The starting design was a nanobody set against a bacterial YCII-related domain-containing protein.

Target sequence: MQYVYVLKPARAEIALHRPTPAEEAVIEEHFRYQEELNRRGIVLLAGHTTLEDERAFALCVIEAPSEPVARDIMNKDPAVWQGIMTGELFPFRVTMMAEHALQS

Starting nanobody: QVQLQESGGGLVQPGGSLRLSCAASGSTDSILQMGWYRQVPGKERELVATILSNGRTNFADSARGRFTISRGNAKNTVYLQMNNLKPEDTAVYYCWSLLFEGGLEDTWGQGTQVTVSS

Backbone model:
């Protein structure tokens, strides 16, 4: 079953691309977390807006056997449990994906 | 925590078929995918096939077209059907699972010997 979790900055300065050094370290941990899940086939797509205002968000599409497992995956994202982003989980269905989306 | 138990290994002649089974027990609701690896003495353990919770499969090139992987009705059992076996398929076959229980964890069975010999 597929899910999407949507992350929003917990502080405006993160949305403005002005994280503290501690927040930068957490953002790097977050990237590594999603990257490993992607290598293992669990994260299908991850990305974020390039906006520099309060509308900024990131999303992560995952494959999980159930909502509780999907929620555990979201809640263990370093950005979430270290409090620099707030997360919301939704059931989701990927209906189409271009064959060369990342290569183009 | 998940425990994996393999069965179905044995001796078979070239061109023959064999079906491996793996039963998972414990916290099986946390399993993201299951599969099979194999190891020839003196070599690294290599992927054979995987199956995700949604049924999507992946195969090593050496297995594609000859092997199939499927899941039992309860989703806690995985089968590897091996057809047209060759001597180079001789190895110890390990059931493997990937689970998420506070983080990613790999779990391995004890292995089952498959021997393809004329």
């Amino acid at each position: 079953m597929q899910y999407v979790y949507v992350l929003k900055p917990a502080r405006a300065e993160i949305a403005l691309h002005r994280p503290t050094p501690a927040e930068e370290a957490v953002i790097e941990e977050h990237f590594r977390y999603q990257e490993e899940l992607n290598r293992r086939g669990i994260v299908l797509l991850a990305g974020h807006t390039t906006l520099e205002d309060e509308r900024a968000f990131a999303l992560c599409v995952i494959e999980a056997p159930s909502e509780p497992v999907a929620r555990d995956i979201m809640n263990k994202d370093p950005a979430v449990w270290q409090g620099i982003m707030t997360g919301e989980l939704f059931p989701f269905r990927v209906t189409m994906m271009a064959e060369h989306a990342l290569q183009s | 925590q998940v425990q994996l138990q393999e069965s179905g290994g044995g001796l078979v002649q070239p061109g023959g078929s064999l079906r491996l089974s793996c039963a998972a027990s414990g916290s099986t609701d946390s399993i993201l995918q299951m599969g099979w690896y194999r190891q020839v003495p003196g070599k690294e353990r290599e992927l054979v096939a995987t199956i995700l919770s949604n049924g999507r499969t992946n195969f090593a090139d050496s297995a594609r077209g000859r092997f199939t992987i499927s899941r039992g009705n309860a989703k806690n059992t995985v089968y590897l059907q091996m057809n047209n076996l060759k001597p180079e398929d001789t190895a110890v076959y390990y059931c493997w699972s990937l689970l998420f229980e506070g983080g990613l964890e790999d779990t391995w069975g004890q292995g089952t010997q498959v021997t393809v010999s004329s």

Numbering runs sequentially along each chain and follows no antibody scheme. All structures and binding effects here are model predictions, and experiments might show otherwise.

The nanobody's CDR3 lay against the target's helices. Its Phe100 sat among target Tyr33, Leu37, Asp72, Ile73 and Lys76, while the Gly102 backbone hydrogen-bonded to Asp72. Binder Leu104 met Leu37, Leu98 met Arg40 and Ile42, and Asp106 formed a salt bridge with Arg40. In CDR1, Leu32 touched target Ile42 and Gln33 hydrogen-bonded to the Arg40 backbone. In CDR2, Ser53 rested against target Pro65 and Asn54 hydrogen-bonded to Glu63.

## Round 1: positions 32, 53 and 106

Changing leucine 32 to phenylalanine, serine 53 to phenylalanine and aspartate 106 to glutamate was predicted to be advantageous. Phe32 reached beyond target Ile42 to Ala64, Pro65, Val69 and Ile73, and Phe53 covered Glu63 and Ala64 as well as Pro65. Glu106 kept the Arg40 salt bridge, and binder Leu104 picked up Glu36. Burying more nonpolar surface may have helped, though no edit could be credited alone. All three entered the baseline, the best design so far.

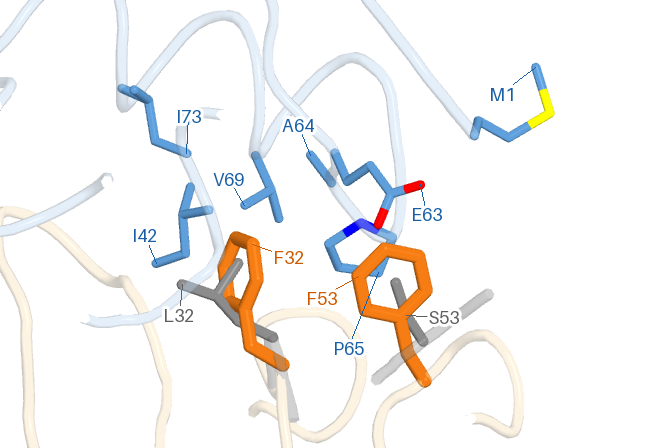
Leucine 32 and serine 53 to phenylalanine near target Ile42, Glu63, Pro65 and Ile73, with old side chains gray, new ones orange and the target blue. Only one of the repeated predictions is pictured each time, with dashes for its possible hydrogen bonds; the discussion ignores those that don't recur across predictions.

## Round 2: positions 53, 54 and 98

Together, phenylalanine 53 to tyrosine, asparagine 54 to arginine and leucine 98 to isoleucine were computed to be strongly unfavorable. The old residues had met target Glu63 to Pro65 and Arg40, but the variant could not be placed reliably, leaving the cause unresolved. The baseline stood.

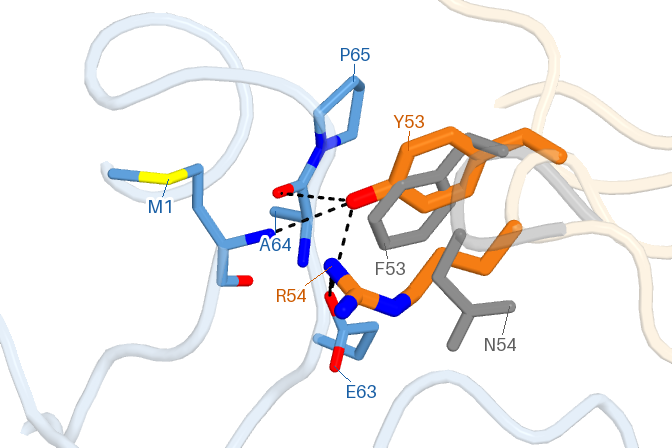
Phenylalanine 53 to tyrosine and asparagine 54 to arginine, with target Glu63, Ala64 and Pro65.

## Round 3: position 98

Leucine 98 to phenylalanine in CDR3 was predicted to be damaging. The ring added target Ile42 to the existing Arg40 contact, so the contacts did not explain the loss. Leucine stayed.

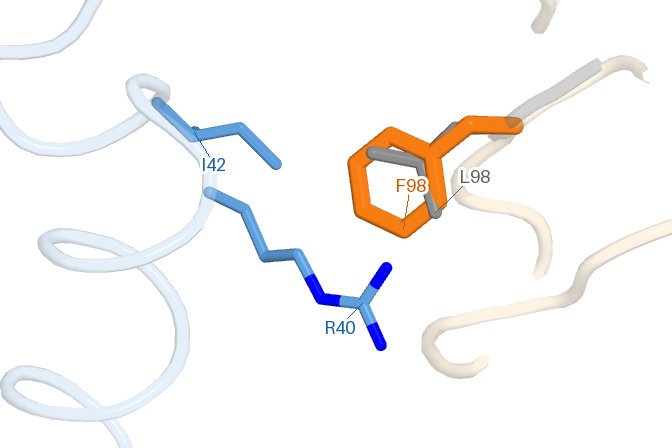
Leucine 98 to phenylalanine beside target Arg40 and Ile42.

## Round 4: position 52

For leucine 52 to arginine in CDR2, the predicted effect was positive. Leucine had found no consistent partner, whereas arginine lay against target Gly41 and hydrogen-bonded to its backbone. A long hydrogen-bond donor plausibly suited this loop's carbonyl oxygen. Arg52 joined the baseline.

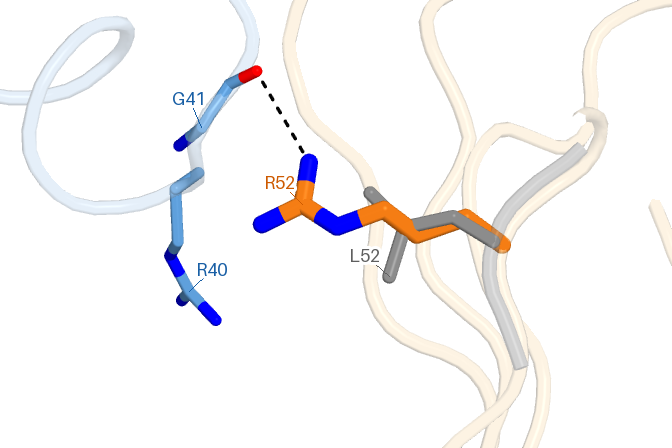
Leucine 52 to arginine near target Arg40 and Gly41.

## Round 5: position 104

With leucine 104 to phenylalanine in CDR3, the design was expected to be a much weaker binder. The ring kept target Leu37 but traded Glu36 for Arg40 and Ile42, and binder Phe100 lost Tyr33 and Leu37. The extra bulk may have unseated that neighbor. The edit was dropped.

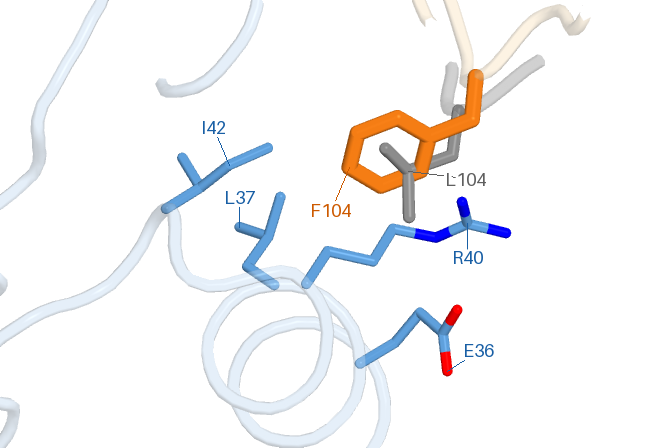
Leucine 104 to phenylalanine among target Glu36, Leu37, Arg40 and Ile42.

## Round 6: position 52

Arginine 52 to asparagine was predicted to be tolerated, with little change either way. Asparagine gave up target Gly41 and only grazed Glu63, suggesting that the backbone hydrogen bond was dispensable in this setting. The baseline kept arginine.

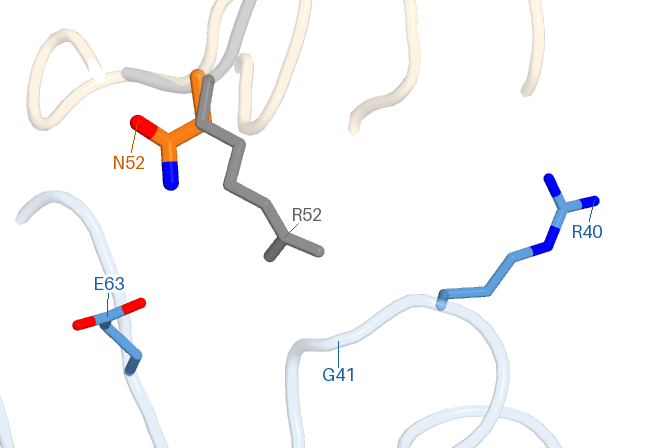
Arginine 52 to asparagine near target Arg40, Gly41 and Glu63.

## Round 7: position 102

Glycine 102 to serine in CDR3 was computed to be unfavorable, although the backbone hydrogen bond to target Asp72 survived. Perhaps the loop needed a conformation that glycine adopts more easily. Glycine was retained.

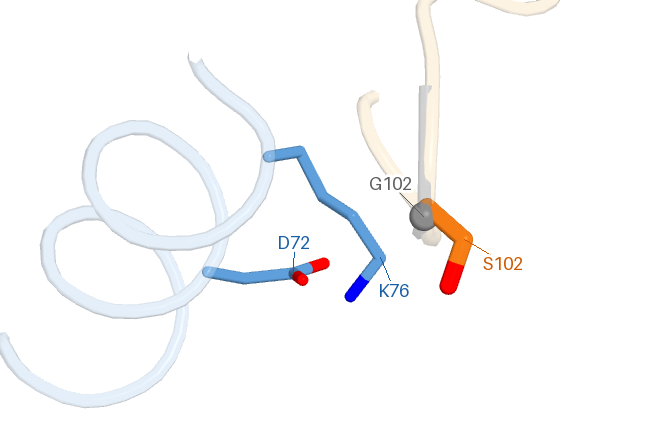
Glycine 102 to serine beside target Asp72 and Lys76.

## Round 8: positions 52, 101 and 106

Combining arginine 52 to glutamine, glutamate 101 to asparagine and glutamate 106 to tryptophan had a strongly negative predicted effect. Gln52 lost target Gly41, while Asn101 skimmed Asp72 much as glutamate had. Trp106 leaned on Arg40 but could not form the salt bridge. Losing that charge pair was a plausible but untested cause, and none of the edits was kept.

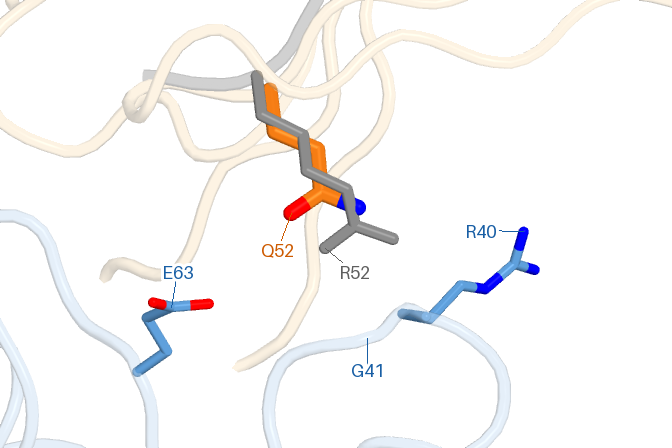
Arginine 52 to glutamine, with target Arg40, Gly41 and Glu63.

## Round 9: position 32

Phenylalanine 32 to asparagine in CDR1 was computed to be roughly neutral. Its broad nonpolar footprint shrank to target Ile42, while binder Gln33 regained its hydrogen bond to the Arg40 backbone, possibly compensating. Phe32 remained, though it did not appear essential.

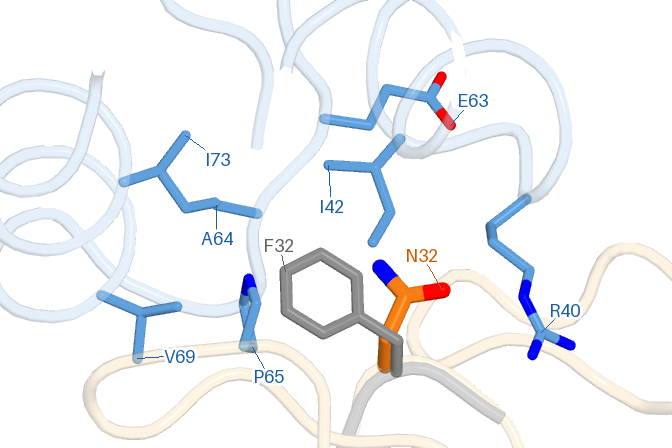
Phenylalanine 32 to asparagine, with target Ile42, Pro65, Val69 and Ile73.

## Round 10: position 102

Glycine 102 to glutamine was expected to give a weaker binder. The backbone bond to target Asp72 disappeared, leaving only glancing contact with Asp72 and Lys76. As with serine, a side chain seemed to suit this loop position poorly, and the baseline was unchanged.

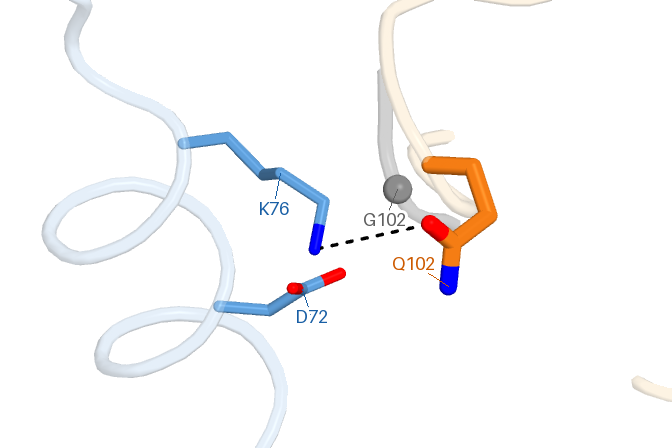
Glycine 102 to glutamine beside target Asp72 and Lys76.

## Round 11: position 53

The predicted effect of phenylalanine 53 to histidine in CDR2 was negative. Histidine still covered target Glu63, Ala64 and Pro65, but binder Asn54 lost its hydrogen bond to Glu63. A smaller, more polar ring may have matched alanine and proline less well. Phenylalanine stayed.

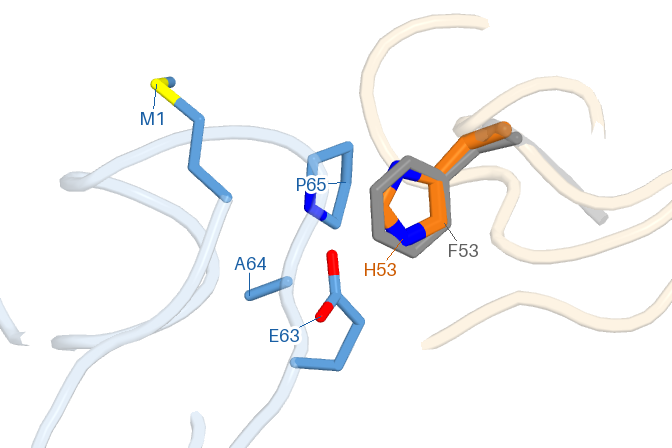
Phenylalanine 53 to histidine against target Glu63, Ala64 and Pro65.

## Round 12: position 33

Glutamine 33 to aspartate in CDR1 was computed to be favorable. Glutamine had only brushed target Arg40, and aspartate made no lasting contact with the target. However, binder Arg52 gained a salt bridge to Glu63 as Asn54 lost its hydrogen bond there. The benefit was probably indirect, perhaps from aspartate orienting the arginine. Asp33 was carried forward.

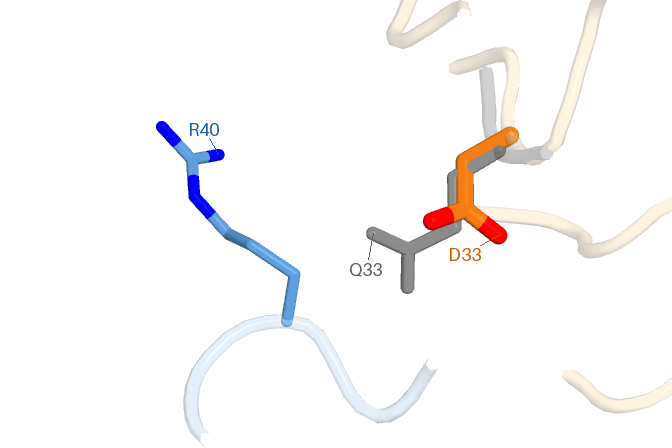
Glutamine 33 to aspartate near target Arg40.

## Round 13: position 53

On the new baseline, phenylalanine 53 to histidine was again predicted to be damaging. The ring met the same target residues, but this time binder Arg52 lost its salt bridge to Glu63. Phenylalanine, which was retained, seemed to help its neighbors engage that glutamate.

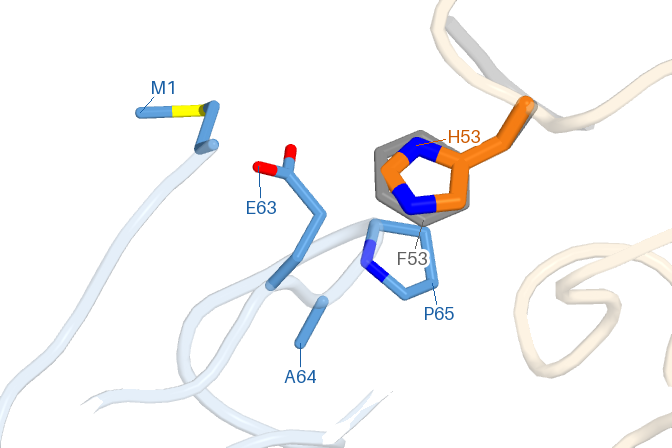
Phenylalanine 53 to histidine, with target Met1, Glu63, Ala64 and Pro65.

## Round 14: position 102

Glycine 102 to leucine had a negative predicted effect. Leucine lost the bond to target Asp72 and scarcely reached Lys76, though the backbone of binder Glu101 gained a hydrogen bond to that lysine. Small, polar and nonpolar replacements had now all fallen short, pointing to a preference for glycine itself, which stayed.

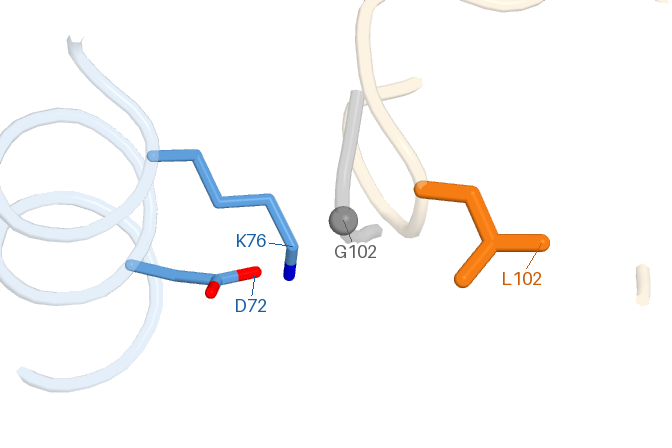
Glycine 102 to leucine beside target Asp72 and Lys76.

## Round 15: position 104

Leucine 104 to isoleucine was predicted to be tolerated, leaving the design about level. Isoleucine kept target Glu36 and Leu37 and added Arg40, while binder Phe32 slipped off Ile73. The site apparently accepted a leucine-sized aliphatic group more readily than a ring. The baseline kept leucine.

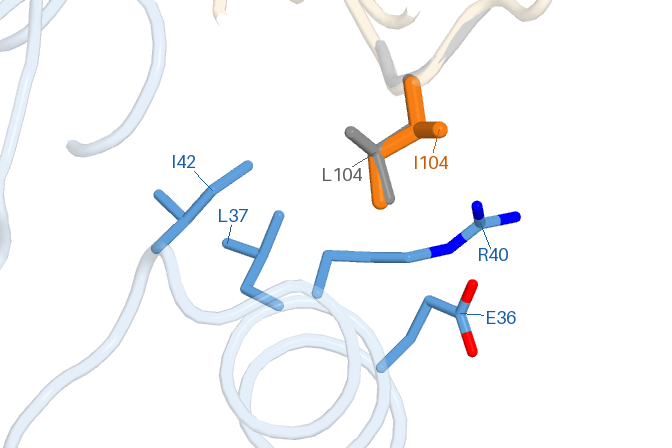
Leucine 104 to isoleucine among target Glu36, Leu37, Arg40 and Ile42.

## Round 16: position 100

Phenylalanine 100 to alanine in CDR3 was predicted to be severely damaging, and no trustworthy binding arrangement emerged. A methyl group could hardly fill the ring's place among target Tyr33, Leu37, Asp72, Ile73 and Lys76, so the ring was probably an anchor. It was left in place.

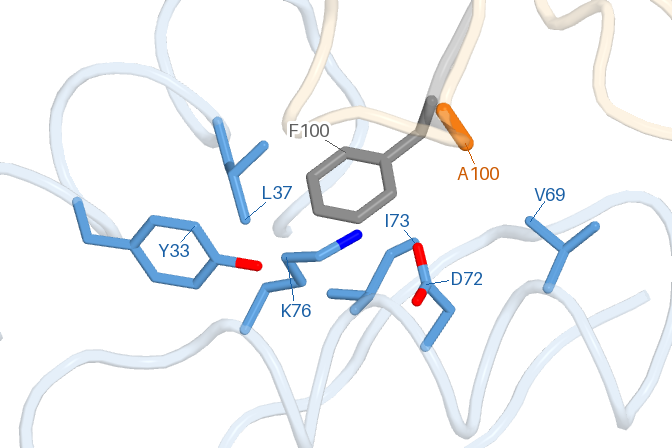
Phenylalanine 100 to alanine amid target Tyr33, Leu37, Ile73 and Lys76.

## Round 17: position 52

Reverting arginine 52 to leucine was expected to yield a far weaker binder. Arginine had been hydrogen-bonding to the target's Arg40 and Gly41 backbone and pairing with Glu63. Leucine merely grazed Glu63, and binder Asn54's restored hydrogen bond there did not make up the loss. Arginine seemed to matter more once Asp33 was present, and it stayed.

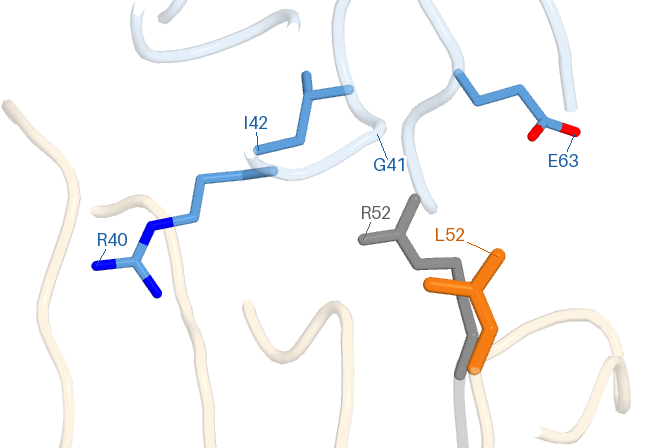
Arginine 52 to leucine near target Arg40, Gly41, Ile42 and Glu63.

## What the target wants

The best design came from round 12 and carried Phe32, Asp33, Arg52, Phe53 and Glu106. It was predicted to be a much stronger binder than the start, with a confidently modelled interface.

Final nanobody: QVQLQESGGGLVQPGGSLRLSCAASGSTDSIFDMGWYRQVPGKERELVATIRFNGRTNFADSARGRFTISRGNAKNTVYLQMNNLKPEDTAVYYCWSLLFEGGLEETWGQGTQVTVSS

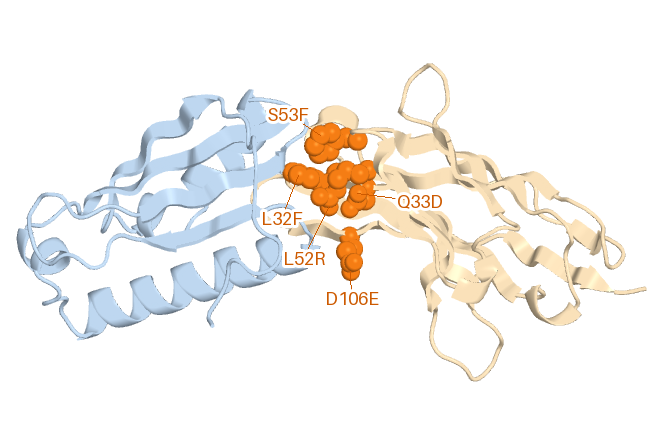
The final complex, with the target pale blue, the binder pale orange and side chains that differ from the start as orange spheres.

The predictions favor a large hydrophobic anchor, binder Phe100, between the target's helices, supported by glycine at 102 against Asp72, leucine at 98 and leucine or isoleucine at 104. They favor phenylalanine at 53 over target Ala64 and Pro65, and arginine at 52, accompanied by Asp33, to reach the Arg40 and Gly41 backbone and Glu63. Binder Arg56 also paired with Glu63 in the final model. An acid at 106 complements target Arg40, although its contribution was never isolated, and position 32 appears more forgiving.

The changes to avoid, by these predictions, are shrinking the anchor to alanine, adding a side chain at 102, placing phenylalanine at 98 or 104, and using histidine at 53 or leucine at 52.